The binder covers a patch of short helices and a connecting loop on a protein from Asaia annotated as "Pathogenicity locus"; the sequence shown may be just one domain of it. All structures and binding effects described here are computer predictions, not measurements.

Target: MSSDTPSAPQFSADERLKLLRGKHIGPTVILRLEQVGIASLSALSRHEPEDLCLRIAAHLGSRCWHNSPRARDAIVAAITIARKESSPPSPFPFISSEKPDETS

Starting binder, an 81-residue minibinder: SDEAEGKELLSIVKNGGKGMNAFIERLARESGKSVSVVRNIVAEAVSVLASNEPDMSEEEAEENALALVEVILELIKKANN

Structure prediction before any mutation:
Amino acid sequence: MSSDTPSAPQFSADERLKLLRGKHIGPTVILRLEQVGIASLSALSRHEPEDLCLRIAAHLGSRCWHNSPRARDAIVAAITIARKESSPPSPFPFISSEKPDETS
Amino acid sequence: SDEAEGKELLSIVKNGGKGMNAFIERLARESGKSVSVVRNIVAEAVSVLASNEPDMSEEEAEENALALVEVILELIKKANN
Repeated sequence: MSSDTPSAPQFSADERLKLLRGKHIGPTVILRLEQVGIASLSALSRHEPEDLCLRIAAHLGSRCWHNSPRARDAIVAAITIARKESSPPSPFPFISSEKPDETS
Repeated sequence: SDEAEGKELLSIVKNGGKGMNAFIERLARESGKSVSVVRNIVAEAVSVLASNEPDMSEEEAEENALALVEVILELIKKANN
């Protein structure tokens, strides 16, 4: 098997926009998630912040990244966003007040 | 280029929205999408950048603006007219 880079999956544009809403989540945080193999909000939602921070730090070979409060806050925010967006409910879970009856 | 458009987007945010309509109209013209569709996409990205820009260094803000331009262009490409 070739060890040259298989094309790593990337977050979609919609997903990247959602992540960028989070404070301290810039393009570098998103890249780090992709580099450790997380490229969808669904996949991200299944992670715990502490484990993910350690995994990214190990990938980078840098304990400074793991111990950064800003980096930890960004990962917490990213997982929170992912859980919100990947939960079975839409933004309108059991309240489709606009889901109209078709008036006859 | 995306870099120039990113700096333009950041300038729009820093100047209270000045230049946004021209930016939107240019993107709509270049993409062939309706102005309304492009405005919605750009307005969302501007809101994201404006919310976060005060907490960023200038370099971080520029990087975020570039990332948002990439998102804008990709969303425009896949939007229905």

On the target, Ala13, Leu17, Leu20 and Pro27 offer nonpolar surface, flanked by the charged Asp14, Arg16, Arg21, Lys23 and Arg70. The binder faces them with helices 3 and 4. Each mutant is built on the running best and compared with it, and its replacements, all in the binder, are kept only if it ranks higher.

## Mutant 1: p.Glu63Gln

Binder Glu63, in helix 4, grazes target Pro27. With glutamine here, the design ranks far higher and becomes the running best. Gln63 still only brushes Pro27, but binder Asn52 adds a hydrogen bond to the backbone of target Arg21. Removing a charge from an acidic stretch beside a nonpolar ring may help, though the local contact does not explain so large a gain.

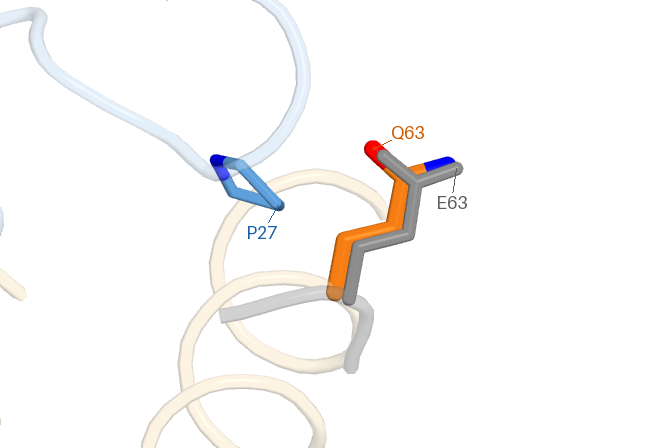
p.Glu63Gln near target Pro27, with the old side chain gray, the new one orange and target residues blue. Only one of the repeated predictions is pictured each time, with dashes for its possible hydrogen bonds; the discussion ignores those that don't recur across predictions.

## Mutant 2: p.Leu68Phe

Leu68, in binder helix 4, rests against target Leu20. The mutant underperforms badly in silico, and no reliable binding arrangement emerges. A rigid aromatic ring probably fits poorly where two leucines meet.

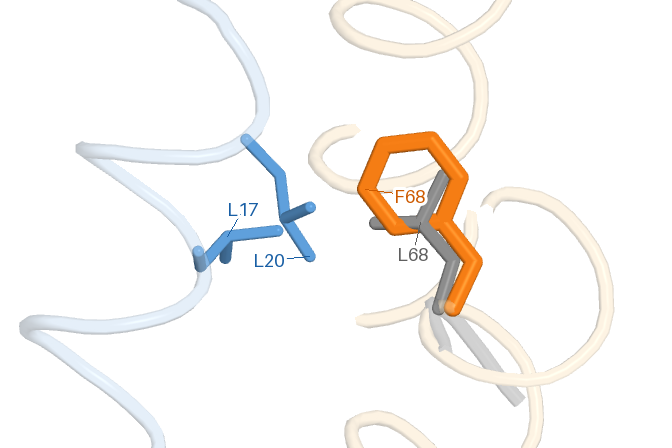
p.Leu68Phe overlaid on the earlier pose, with target Leu17 and Leu20.

## Mutant 3: p.Glu74Arg and p.Leu75Ile

Both original residues lie in binder helix 4 and touch target Ala13. The pair ranks far lower, leaving the binder's placement uncertain. Arginine could be repelled by target Arg16, and isoleucine's branch near the backbone could disturb packing, but the effects cannot be separated.

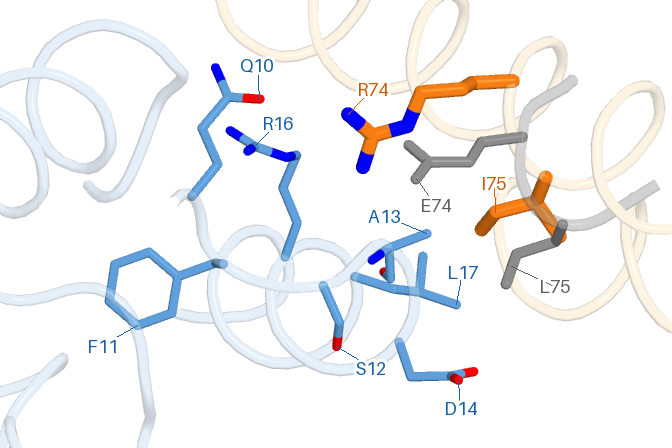
p.Glu74Arg and p.Leu75Ile on the earlier pose, near target Ala13, Asp14 and Arg16.

## Mutant 4: p.Val48Leu

From helix 3, binder Val48 nestles against target Leu17, Leu20 and Arg21. Leucine ranks much lower, with no dependable model of the complex. The space seems too tight for even one more carbon.

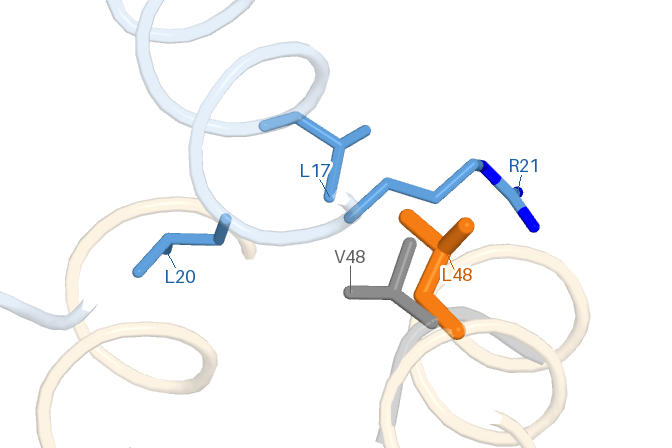
p.Val48Leu on the earlier pose, with target Leu17, Leu20 and Arg21.

## Mutant 5: p.Glu44Ala

Binder Glu44, in helix 3, leans on target Leu17 and forms a salt bridge with Arg21. In silico the mutant underperforms severely and cannot be docked convincingly. Alanine lacks both the reach and the charge for these contacts, which likely explains the drop.

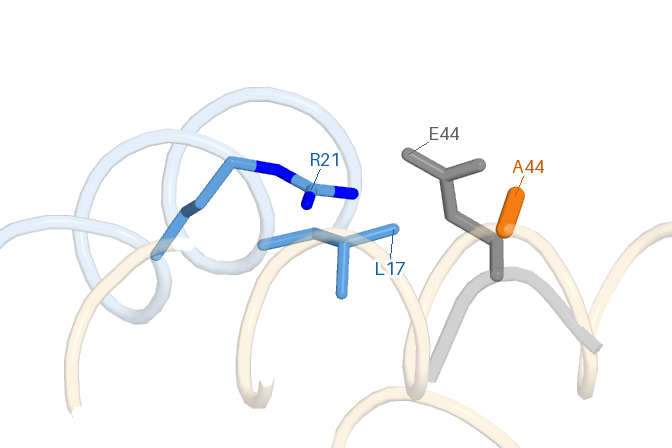
p.Glu44Ala on the earlier pose, beside target Leu17 and Arg21.

## Mutant 6: p.Asn64Thr

Asn64, in binder helix 4, lightly touches target Leu20, Ile25, Gly26 and Pro27. Threonine sends the design far lower in the ranking, without a trustworthy pose. Such faint contacts explain little, although asparagine's shape may suit the target's loop.

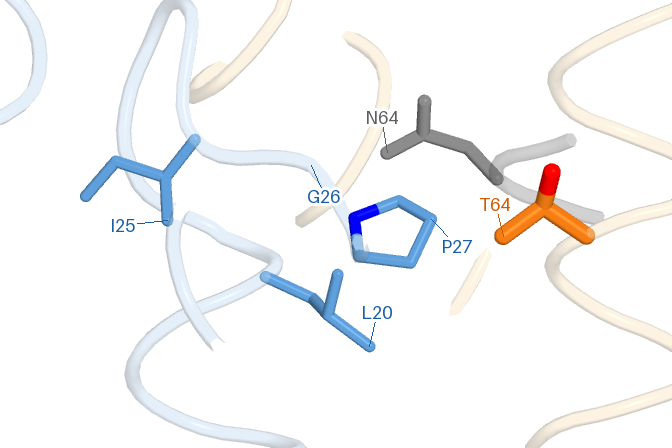
p.Asn64Thr on the earlier pose, facing target Leu20, Ile25, Gly26 and Pro27.

## Mutant 7: p.Gln63Met and p.Ala67Leu

In binder helix 4, Gln63 skims target Pro27 and Ala67 sits against it. This mutant ranks far lower, and its position on the target is unresolved. Leucine may overfill the alanine's space, though methionine could also be responsible.

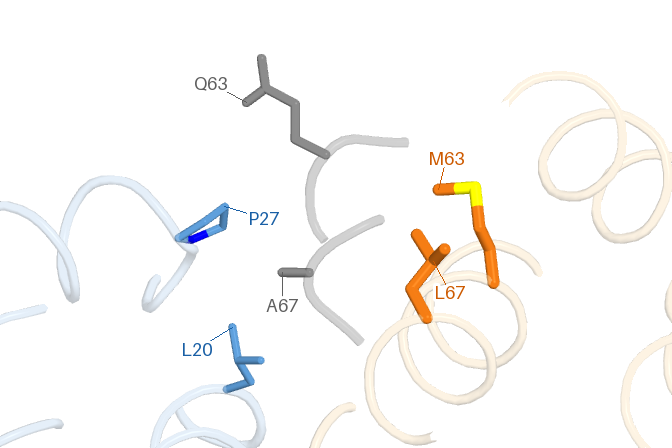
p.Gln63Met and p.Ala67Leu on the earlier pose, by target Leu20 and Pro27.

## Mutant 8: p.Asn52Glu and p.Leu68Trp

Binder Asn52, in helix 3, hydrogen-bonds to the backbone of target Leu20 and Arg21, while binder Leu68 meets the Leu20 side chain. The combination underperforms heavily in silico and yields no credible complex. Either replacement could be at fault: glutamate cannot donate hydrogen bonds to backbone carbonyls, and tryptophan is bulkier still than phenylalanine.

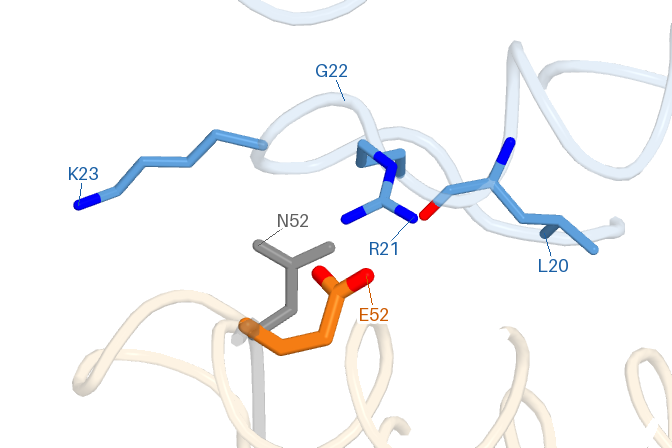
p.Asn52Glu on the earlier pose, alongside target Leu20, Arg21, Gly22 and Lys23.

## Mutant 9: p.Glu44Gln and p.Glu60Trp

Binder Glu44 touches target Leu17 and pairs with Arg21; Glu60, in binder helix 4, pairs with target Arg70. The design ranks much lower and finds no well-defined placement. Neither new residue can form a salt bridge, a plausible cost that cannot be assigned to one site.

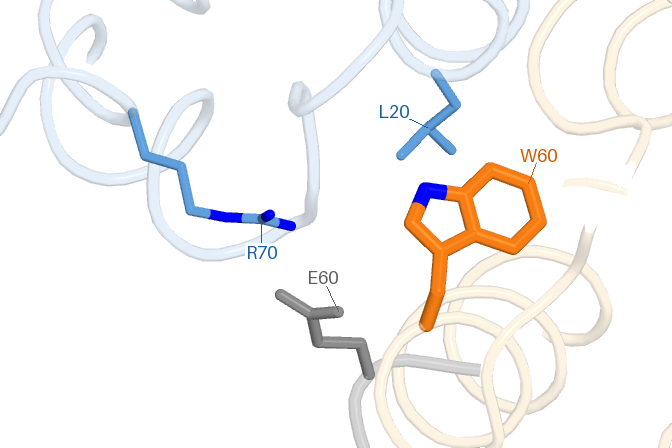
p.Glu60Trp on the earlier pose, with target Leu20 and Arg70.

## Mutant 10: p.Gln63Phe and p.Leu68Ala

Binder Gln63 just reaches target Pro27, and binder Leu68 covers target Leu20. Together the replacements rank far lower, with the docking left in doubt. Alanine may leave a hollow over Leu20, or phenylalanine may crowd Pro27.

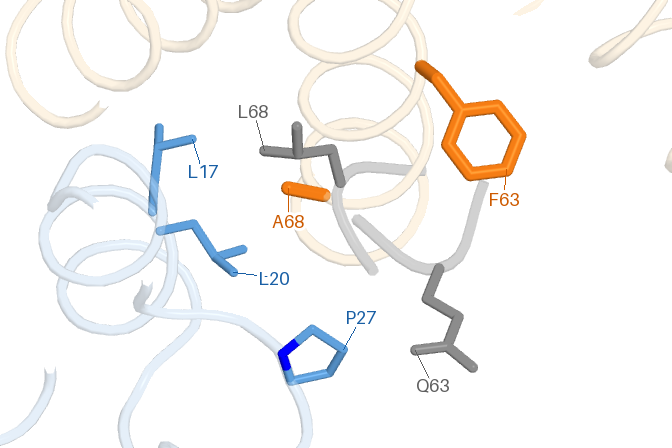
p.Gln63Phe and p.Leu68Ala on the earlier pose, near target Leu17, Leu20 and Pro27.

## Mutant 11: p.Asn52Gln

This replacement lengthens the binder amide that bonds to the backbone of target Leu20 and Arg21. The mutant underperforms by a wide margin in silico. Gln52 keeps the Leu20 bond but loses the one to Arg21, while binder Glu53 now lies against target Lys23. Hydrogen bonds depend on distance and angle, so the extra carbon probably misplaces the amide.

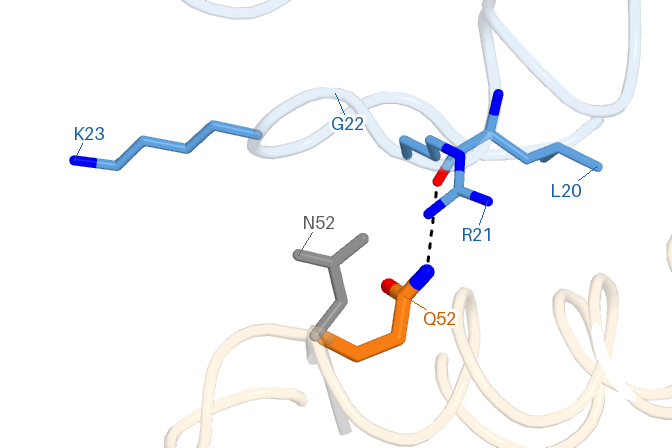
p.Asn52Gln beside target Leu20, Arg21, Gly22 and Lys23.

## Mutant 12: p.Val71Tyr

Val71, in binder helix 4, fits among target Ala13, Arg16 and Leu17. Tyrosine ranks far lower, and no bound arrangement is modelled with confidence. Its ring likely holds the helices apart.

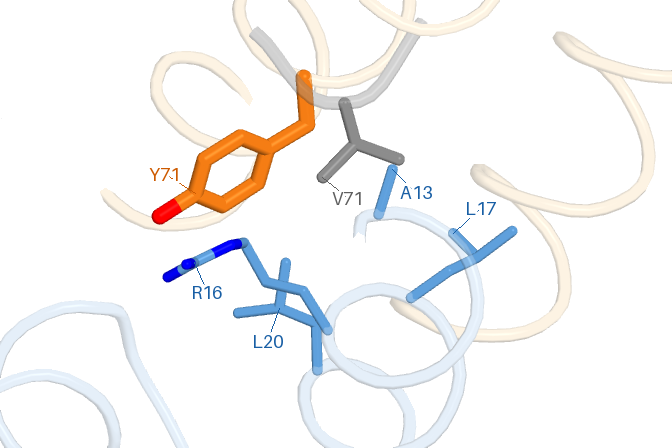
p.Val71Tyr on the earlier pose, with target Ala13, Arg16, Leu17 and Leu20.

## Mutant 13: p.Glu44Val and p.Ser47Gln

From binder helix 3, Glu44 and Ser47 both engage target Arg21, by a salt bridge and a hydrogen bond respectively; Glu44 also touches target Leu17. The mutant ranks much lower and lacks a reliable pose. Losing the acid is a suspect shared by every mutant at position 44, but the longer Gln47 may contribute.

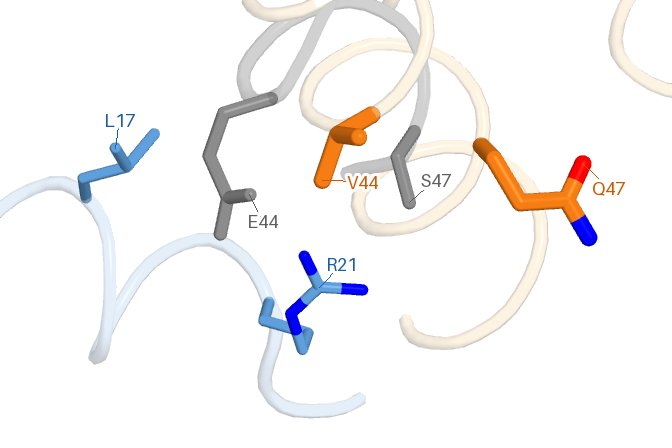
p.Glu44Val and p.Ser47Gln on the earlier pose, by target Leu17 and Arg21.

## Mutant 14: p.Asn64His and p.Lys78Leu

In binder helix 4, Asn64 brushes target Leu20 and the stretch from Ile25 to Pro27, and Lys78 now only grazes target Asp14. The pair underperforms in silico, though less drastically. His64 settles against target Gly26, Leu78 makes no lasting contact, and binder Ser47 loses its hydrogen bond to target Arg21. The ring may shift the binder, or the lysine's attraction to Asp14 may be missed.

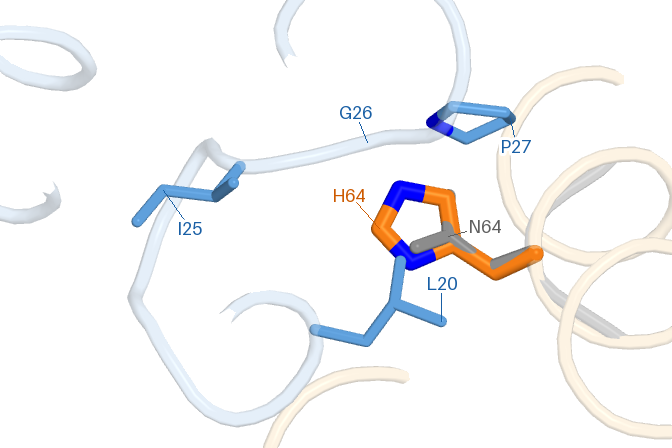
p.Asn64His facing target Leu20, Ile25, Gly26 and Pro27.

## Mutant 15: p.Glu30Arg and p.Glu60Asp

Binder Glu30, in helix 2, has no stable contact with the target, whereas binder Glu60 forms a salt bridge with target Arg70. This mutant ranks higher, and both replacements enter the running best. Arg30 also stays clear of the target, and the shorter Asp60 hardly reaches Arg70. The contacts do not explain the gain, and neither replacement can be credited alone, but that salt bridge appears dispensable.

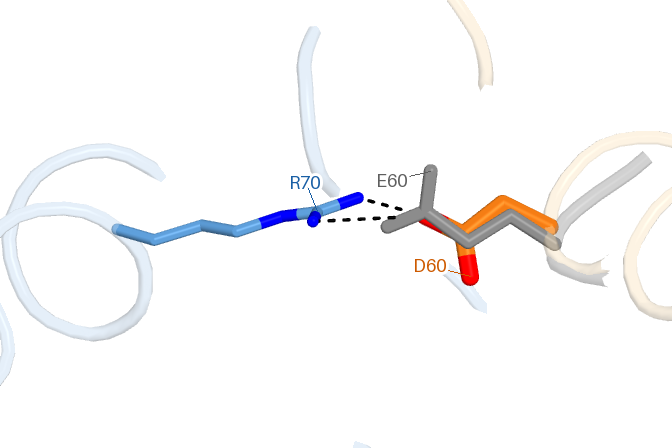
p.Glu60Asp near target Arg70.

## Mutant 16: p.Gln63Asn

Binder Gln63 makes glancing contact with target Pro27. The shorter amide ranks about level, so glutamine stays. Asn63 touches Pro27 just as lightly, suggesting that neutral, polar character matters more here than length.

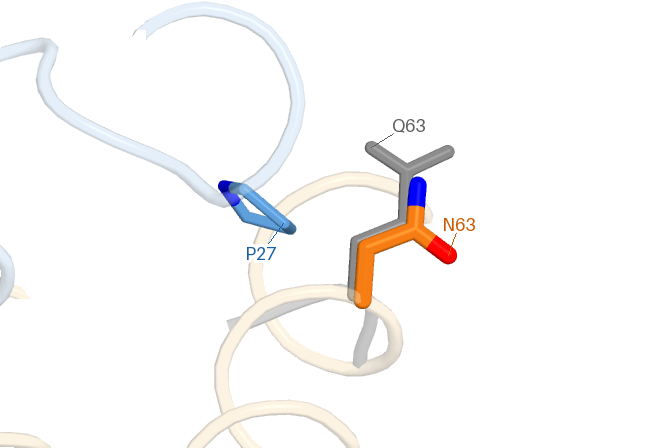
p.Gln63Asn next to target Pro27.

## Mutant 17: p.Glu74Phe

In the running best, binder Glu74 lies on target Ala13 and also forms a salt bridge with Arg16. Phenylalanine underperforms sharply in silico, giving no convincing complex. Like the arginine tried earlier, it removes a negative charge that probably suits Arg16.

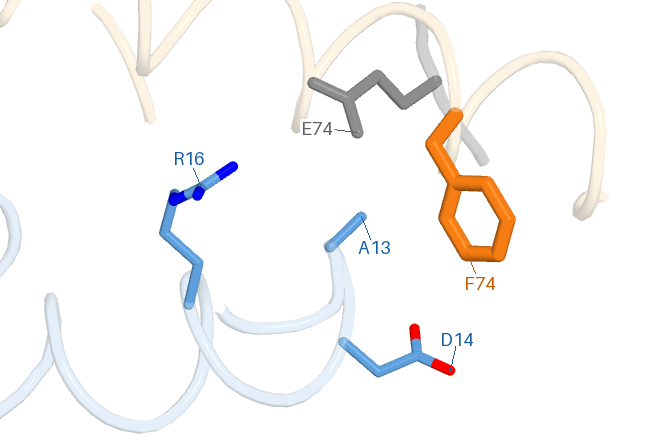
p.Glu74Phe on the earlier pose, with target Ala13, Asp14 and Arg16.

## What the predictions favor

The best design overall is mutant 15, carrying p.Glu30Arg, p.Glu60Asp and p.Glu63Gln. It ranks far higher than the starting binder, and its interface is predicted with confidence.

Final binder: SDEAEGKELLSIVKNGGKGMNAFIERLARRSGKSVSVVRNIVAEAVSVLASNEPDMSEEDAEQNALALVEVILELIKKANN

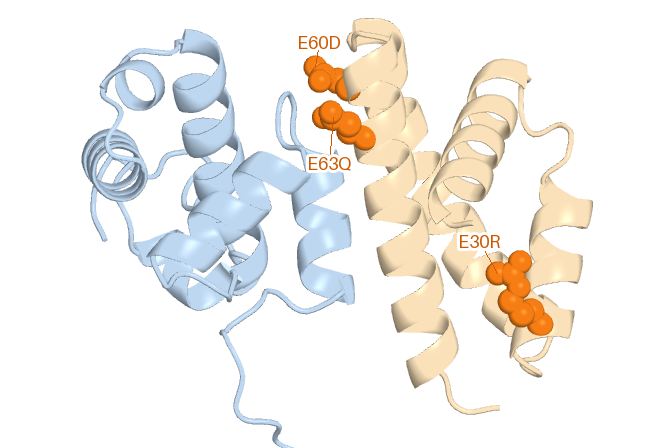
The final complex, with the target pale blue, the binder pale orange and side chains that differ from the start as orange spheres.

The predictions favor a close-fitting aliphatic center: binder Val48, Ala67, Leu68, Val71 and Leu75 spread over target Ala13, Leu17, Leu20 and Pro27. Extra bulk at 48, 68 or 71 is disfavored, while positions 67 and 75 were changed only in pairs.

Around that center, the modelled interface uses glutamates at binder positions 44 and 74 for target Arg21 and Arg16, Ser47 for Arg21, and Asn52 for the backbone of Leu20 and Arg21. Near target Pro27, the predictions favor a neutral amide at binder position 63 and keeping Asn64. They argue against removing the acids at 44 and 74, lengthening Asn52, or forcing aromatic rings into the center.